The target is a STAS/SEC14 domain-containing protein from Reyranella sp. CPCC 100927, and the sequence used may be just one domain of it.

Target sequence: MPIKWSVDHNARLVRVLATGAPTTADYAEMIAAIQAEGTVGYRSIIVSRGLSNVPAGDFAAWAETAAARANTAVSGGQIALVPSSDAGREIGAYFIKRLRGRRPCAVFDNVADALAWLGLPPDTPTDPD

The site combines hydrophobic and charged side chains, spanning a target loop from Ser52 to Gly57 and helical stretches from Phe59 to Ala63 and Asp86 to Arg98.

The starting design is a 71-residue minibinder: SRLRELFERLVERRPDLSPEELVALARPVAGSEEDARDLVRLARGLPAEPDEDELFFGLMEFYRRVAERNQ

Co-folded model of the target and the binder:
Amino acid sequence: MPIKWSVDHNARLVRVLATGAPTTADYAEMIAAIQAEGTVGYRSIIVSRGLSNVPAGDFAAWAETAAARANTAVSGGQIALVPSSDAGREIGAYFIKRLRGRRPCAVFDNVADALAWLGLPPDTPTDPD
Amino acid sequence: SRLRELFERLVERRPDLSPEELVALARPVAGSEEDARDLVRLARGLPAEPDEDELFFGLMEFYRRVAERNQ
């Protein structure tokens, strides 16, 4: 699977790990599962690993779908993006623009800086269970 | 990023430069001649004043080609 997630209800944090190129359908499945667990207002950390984090298919439709879902069902909390590549950084920058300021979202070089921005302890687990 | 900045400059590049000159400009950032040729080709396929989506799509196609080449 190109994307894994889990919900940490104690930290009010959604942990996401992207290891491939998730499709529009992959993101829709993740968002629906996260919504079903009752995550309104939760913060999110999305960590990318590996070289191929470019989404398959139409990038515009993917980015619009991802931003729209982040703005509605799981919106309200900060979104911290930790890409592993220049491609991932460009995807993250584009996603932030599509959010149009509706939700706090930022790109970080490492997990430690992301956790600090989220206001979470530096030893907070970020990998999905 | 350096690559994003280069790509934007290639889009703005004047028609007085030869294809070889454009590839030479891209080569140090792209890391290989083949990647440099792809970057130049993609930049020149965009309209003269591309919007943000057109720039993003062009750059993502470059990254896709690089990823496919390395598999």

It meets the target mainly through its fourth helix, with a little help from its N-terminal end. All structures and binding effects described here come from a prediction model, not from laboratory tests. Each step makes substitutions in the baseline, the best binder so far, and is compared with it.

How should the F56L/M60L variant be ranked against the baseline in binding the target? Far below it, by prediction. In the baseline, binder Phe56 rests on the target's Phe59, Ile91 and Tyr94, and binder Met60 on the target's Phe59, Glu90 and Ile91. With two leucines, the model cannot place the binder reliably. Leucine is hydrophobic too, so the lost ring or shorter reach may be the cause.

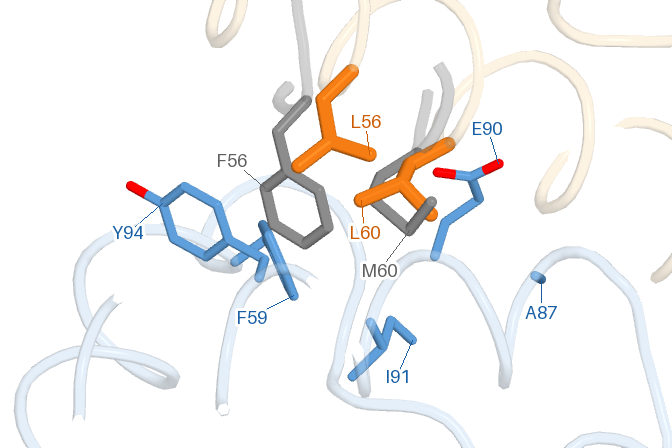
F56L/M60L is shown near target Phe59, Ile91 and Tyr94, with old side chains gray, new ones orange and target residues blue. The close-ups each come from a single predicted structure, whose polar contacts are dashed; only those that persist from model to model count as bonds in the text.

Should D53E/Y63Q go into the affinity-maturation round? No; it is predicted to undermine binding severely. Binder Asp53 hydrogen-bonds to the target's Tyr94 and forms a salt bridge with its Arg98, while binder Tyr63 lies against the target's Asp86 and Ala87. The variant has no dependable binding position. Glutamate keeps the charge but lengthens the side chain, and glutamine removes a ring; either could be responsible.

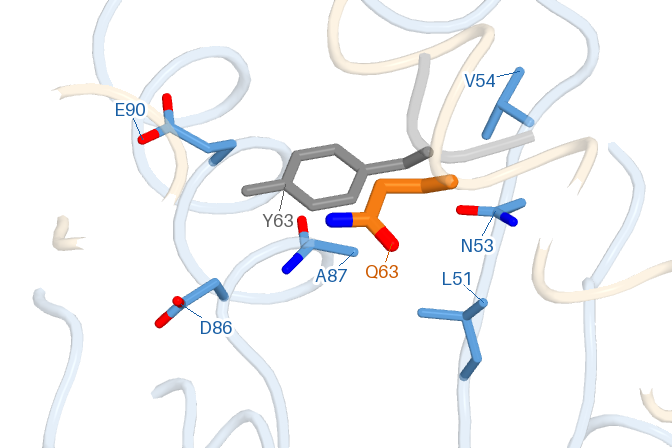
Y63Q is shown beside target Asp86, Ala87 and Glu90.

What's the likely effect of L3T/L59I? A predicted gain in binding. Binder position 3 has no lasting target contact before or after, and Ile59 only grazes the target's Glu90, which Leu59 leans on. The contacts do not explain the gain. Both substitutions enter the baseline.

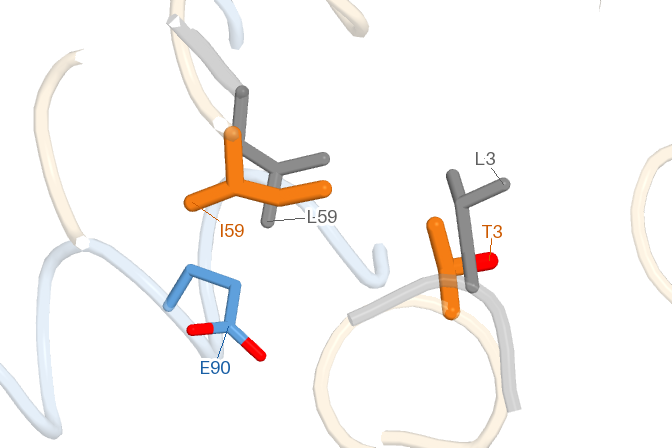
L3T/L59I is shown with target Glu90.

After G45A/E61R, does the binder attach to the target better than before? Yes, it is predicted to attach better. Binder position 45 stays out of contact, though alanine generally steadies a helix more than glycine does. Where binder Glu61 has no steady partner, Arg61 lies against the target's Phe59, plausibly because arginine's long chain and flat, charged tip suit an aromatic ring.

Nearby, binder Phe56 trades the target's Phe59 for Trp62, binder Phe57 gains the target's Ala63, and binder Arg64 gains the target's Val54. Both substitutions are kept, and their shares of the gain cannot be separated.

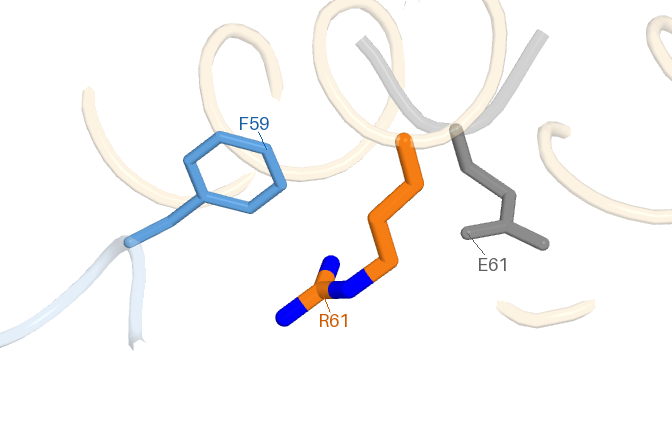
E61R is shown beside target Phe59.

Is the E52A/I59Y variant better, worse or the same as the baseline for binding the target? Much worse, in the model. Alanine cannot keep binder Glu52's salt bridge to the target's Lys97, and tyrosine puts a large ring where binder Ile59 now sits against the target's Glu90. No convincing complex emerges, perhaps through the lost contact, crowding or both.

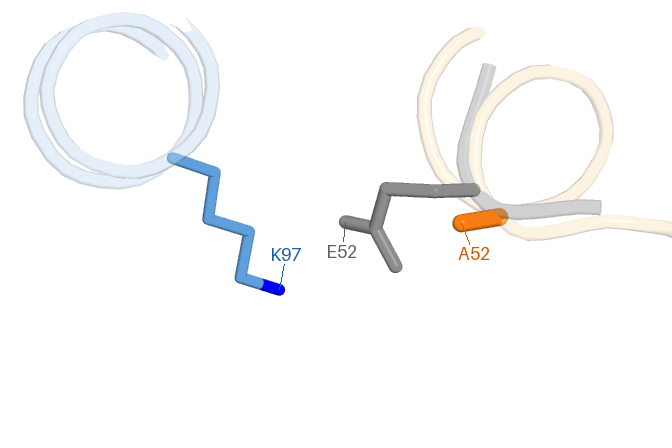
E52A is shown near target Lys97, with the variant laid onto the earlier design's pose.

Should I expect R61K/R64K to leave binding intact, or change it? Expect a large change for the worse. Binder Arg64 lies on the target's Val54 and Phe59 and hydrogen-bonds to the backbone of its Pro55 and Gly57; Lys64 keeps only Val54. Binder Lys61 loses Arg61's contact with the target's Phe59, and the contacts with target Trp62 and Ala63 also go. Since the charge is unchanged, arginine's shape and multiple hydrogen-bond donors probably matter.

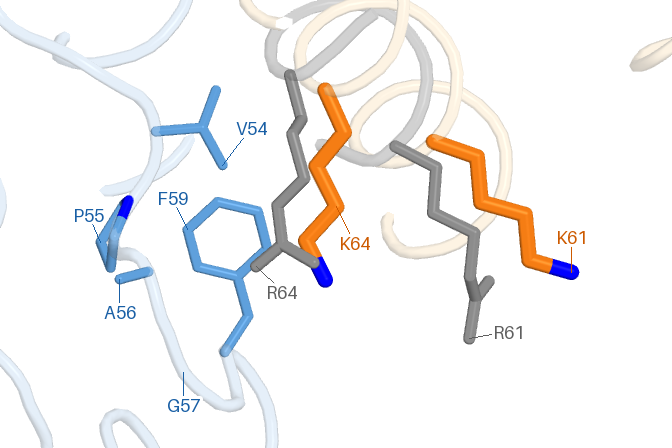
R61K/R64K is shown with target Val54, Pro55, Gly57 and Phe59.

Where does F56V/F57L rank against the baseline? Its predicted binding falls far below. Binder Phe56 touches the target's Trp62, Glu90, Ile91 and Tyr94, and binder Phe57 covers the target's Phe59, Ala60 and Ala63. Without the two rings, the binder's placement becomes uncertain. Valine in particular looks too small to span so many partners, though it is not tried alone.

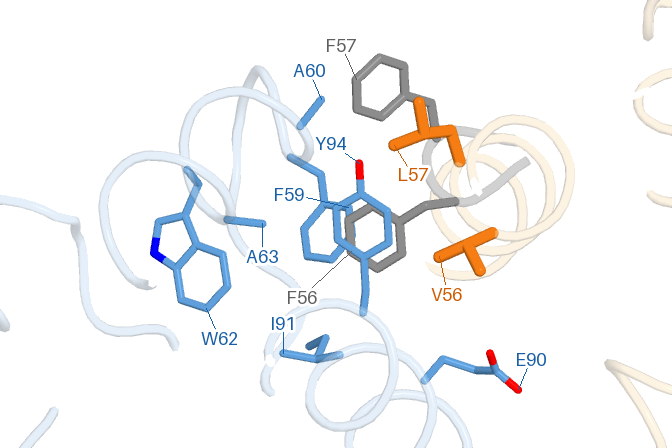
F56V/F57L is shown among target Phe59, Ala60, Trp62, Ile91 and Tyr94.

Does R41E/F57I belong in the affinity-maturation round? Yes; it is predicted to boost binding. Binder position 41 makes no steady target contact with either charge. Binder Ile57 keeps only the target's Ala60 out of Phe57's three partners, while binder Phe56 picks up the target's Ala63 and binder Met60 loses the target's Val54. The contacts offer no clear reason for the gain, but position 57 evidently can do without a ring. Both substitutions carry forward.

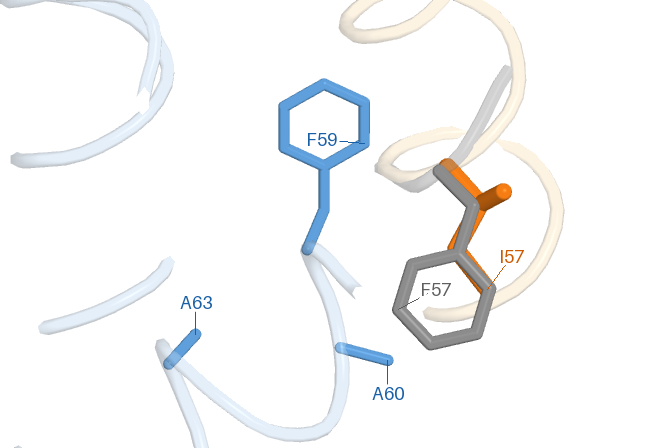
F57I is shown beside target Phe59, Ala60 and Ala63.

What is E52Y/Y63H likely to do? The prediction is a loss in binding. Binder Tyr52 gives up the salt bridge but touches both Tyr94 and Lys97 of the target. Binder His63 keeps the target's Asp86 and Ala87 but misses Glu90, which the larger Tyr63 reaches in this baseline. Binder Ser1 gains a hydrogen bond to the target's Glu90, and binder Phe56 shifts from the target's Ala63 to Ala60. This step alone cannot say which substitution is costly.

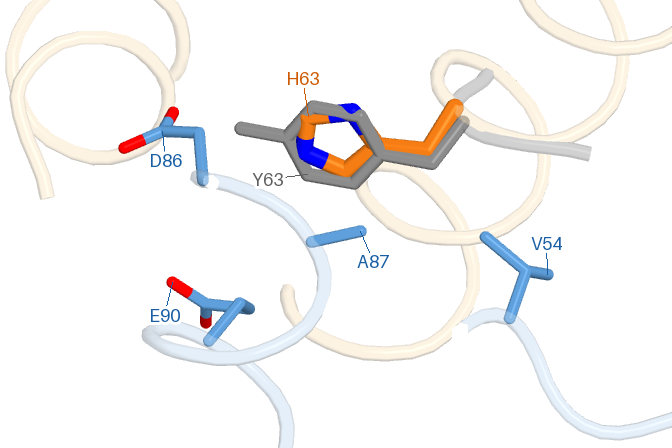
Y63H is shown near target Asp86, Ala87 and Glu90.

Does the binder attach better after R64K/A67L? No, the model has it attaching less well. Binder Lys64 retains the target's Phe59 but loses Val54 and both backbone hydrogen bonds. Binder Leu67 settles against the target's Ser52, which Ala67 only brushes. That added contact apparently does not make up for the lost hold on the loop.

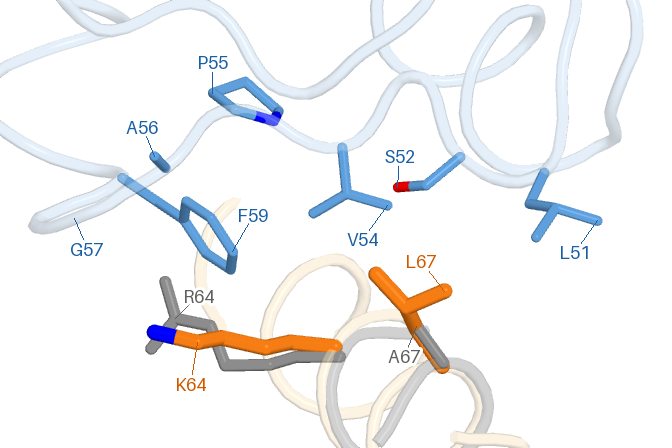
R64K/A67L is shown with target Ser52, Val54, Pro55, Gly57 and Phe59.

Is F56Y/R61L better, worse or the same for binding? Far worse, as computed. Binder Phe56 sits among the target's Ala63, Glu90, Ile91 and Tyr94, binder Arg61 rests on the target's Phe59, and the variant finds no reliable fit. Tyrosine's hydroxyl may be hard to bury there, or leucine may fall short of the target's ring.

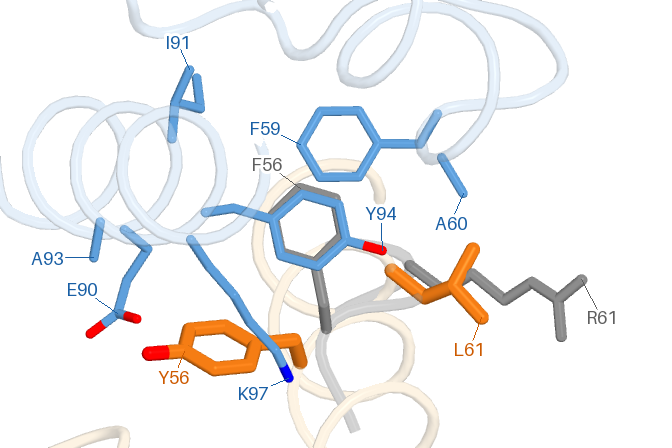
F56Y/R61L is shown near target Phe59, Glu90, Ile91 and Tyr94.

Would E52A/M60A leave binding intact, or change it? It is predicted to weaken it sharply. The alanines remove the side chains that link binder Glu52 to the target's Lys97 and binder Met60 to the target's Phe59, Glu90 and Ile91. The model no longer settles on a complex. A hollow left by methionine is a plausible cause, but E52A also appears in an earlier variant that loses its placement.

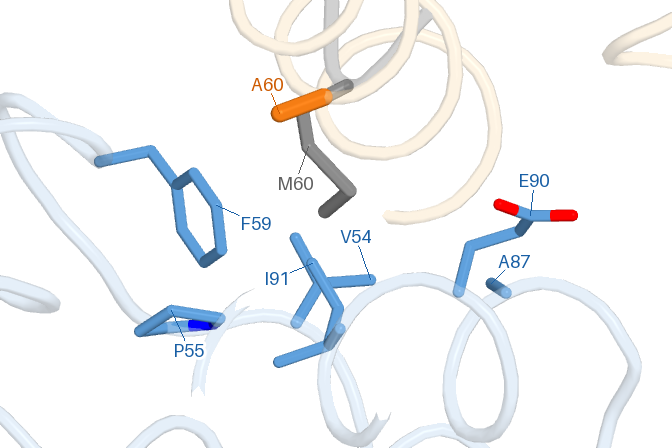
M60A is shown among target Phe59, Glu90 and Ile91.

How does R27A/E52Y rank against the baseline? Above it, in predicted binding. Binder position 27 has no steady target contact either way. Binder Tyr52 again exchanges the salt bridge for packing against the target's Tyr94 and Lys97, where a ring can meet another ring and lysine's hydrocarbon chain. Binder Arg4 is also no longer close to the like charge of the target's Lys97.

Both substitutions join the baseline. Although R27A may contribute, the result suggests that Y63H causes the earlier loss with E52Y/Y63H.

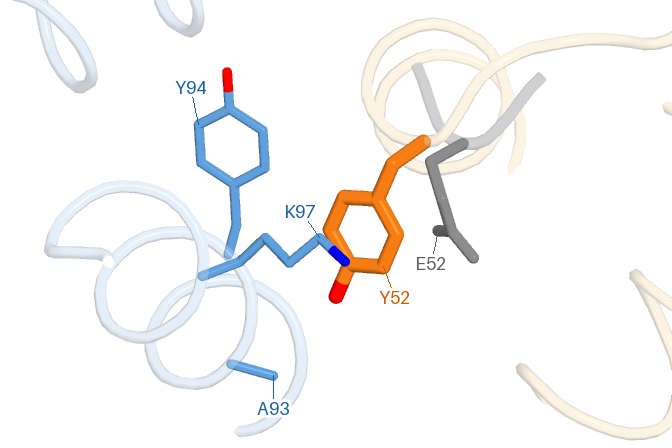
E52Y is shown beside target Ala93, Tyr94 and Lys97.

Should R4E/I59T be taken into affinity maturation? No; predicted binding drops steeply. Binder Arg4 forms a salt bridge with the target's Glu90, whereas Glu4 sets a negative charge beside it, so repulsion is a likely cause. Binder Thr59 still touches that glutamate but offers less hydrophobic surface than isoleucine. A new hydrogen bond from binder Ser1 to the target's Glu90 does not rescue the variant.

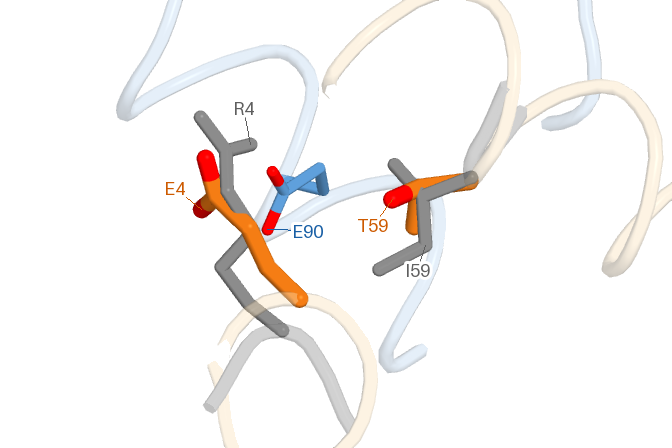
R4E/I59T is shown around target Glu90.

What effect is D53L/L55V likely to have? A large predicted loss in binding. Binder Leu53 still touches the target's Tyr94 but cannot supply Asp53's hydrogen bond to it or the salt bridge to the target's Arg98. Those missing polar links are the likeliest explanation. Binder position 55 has no steady target contact in either form, though valine could unsettle the helix.

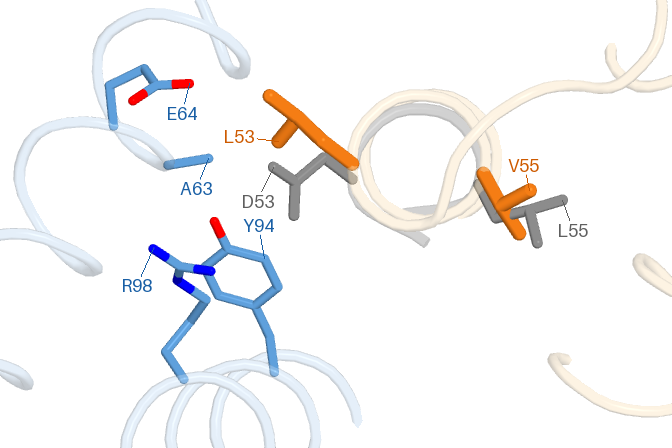
D53L/L55V is shown with target Tyr94 and Arg98.

With Y52M/R64I, does the binder attach better than before? No, it is predicted to attach far less well. Binder Met52 keeps the target's Tyr94 and Lys97 and adds Arg98. Binder Ile64, however, touches only the target's Phe59 and has no side-chain donors for the loop backbone. Binder Phe56 and Met60 both lose the target's Glu90, and binder Arg4 is again near the target's Lys97. As with lysine at 64, losing the loop bonds probably hurts, although Y52M may share the cost.

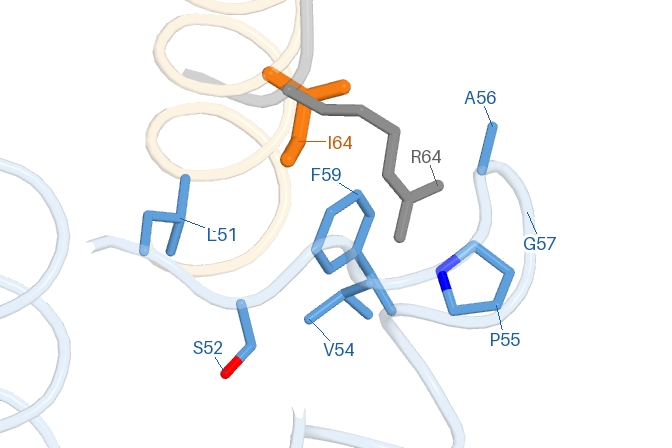
R64I is shown with target Val54, Pro55, Gly57 and Phe59.

The best design overall carries L3T/R27A/R41E/G45A/E52Y/F57I/L59I/E61R. Its interface is modelled with confidence, and its predicted binding is far better than the starting design's.

Final sequence: SRTRELFERLVERRPDLSPEELVALAAPVAGSEEDARDLVELARALPAEPDYDELFIGIMRFYRRVAERNQ

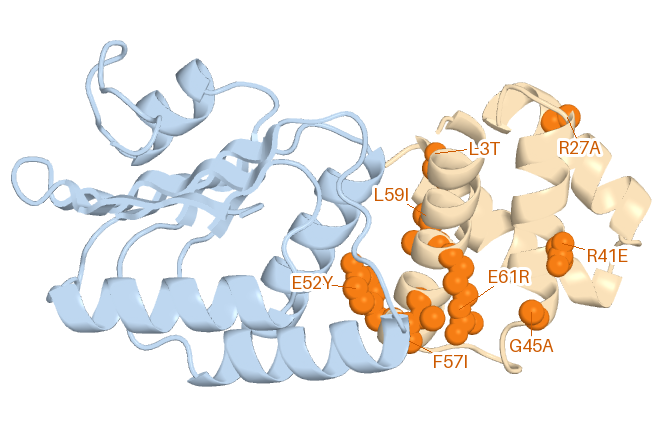
The whole final complex is shown with the target pale blue, the binder pale orange and side chains that differ from the start as orange spheres.

For this target, the predictions favor a helix with a hydrophobic center: binder Phe56 and Met60 meeting at the target's Ile91, flanked by isoleucines at 57 and 59. Around it they favor binder Tyr52 against target Tyr94 and Lys97, Tyr63 against target Asp86 and Ala87, and Arg61 on target Phe59. The preferred polar anchors are binder Asp53 for target Tyr94 and Arg98, binder Arg4 for target Glu90, and binder Arg64 for the target's loop backbone.

Because substitutions come in pairs, the warnings for individual positions are inferences. The predictions argue against shrinking binder positions 56, 60 or 63, placing an acid at 4, and trimming 52 to alanine. They also discourage seemingly mild swaps: tyrosine at 56, glutamate at 53, and lysine at 61 or 64.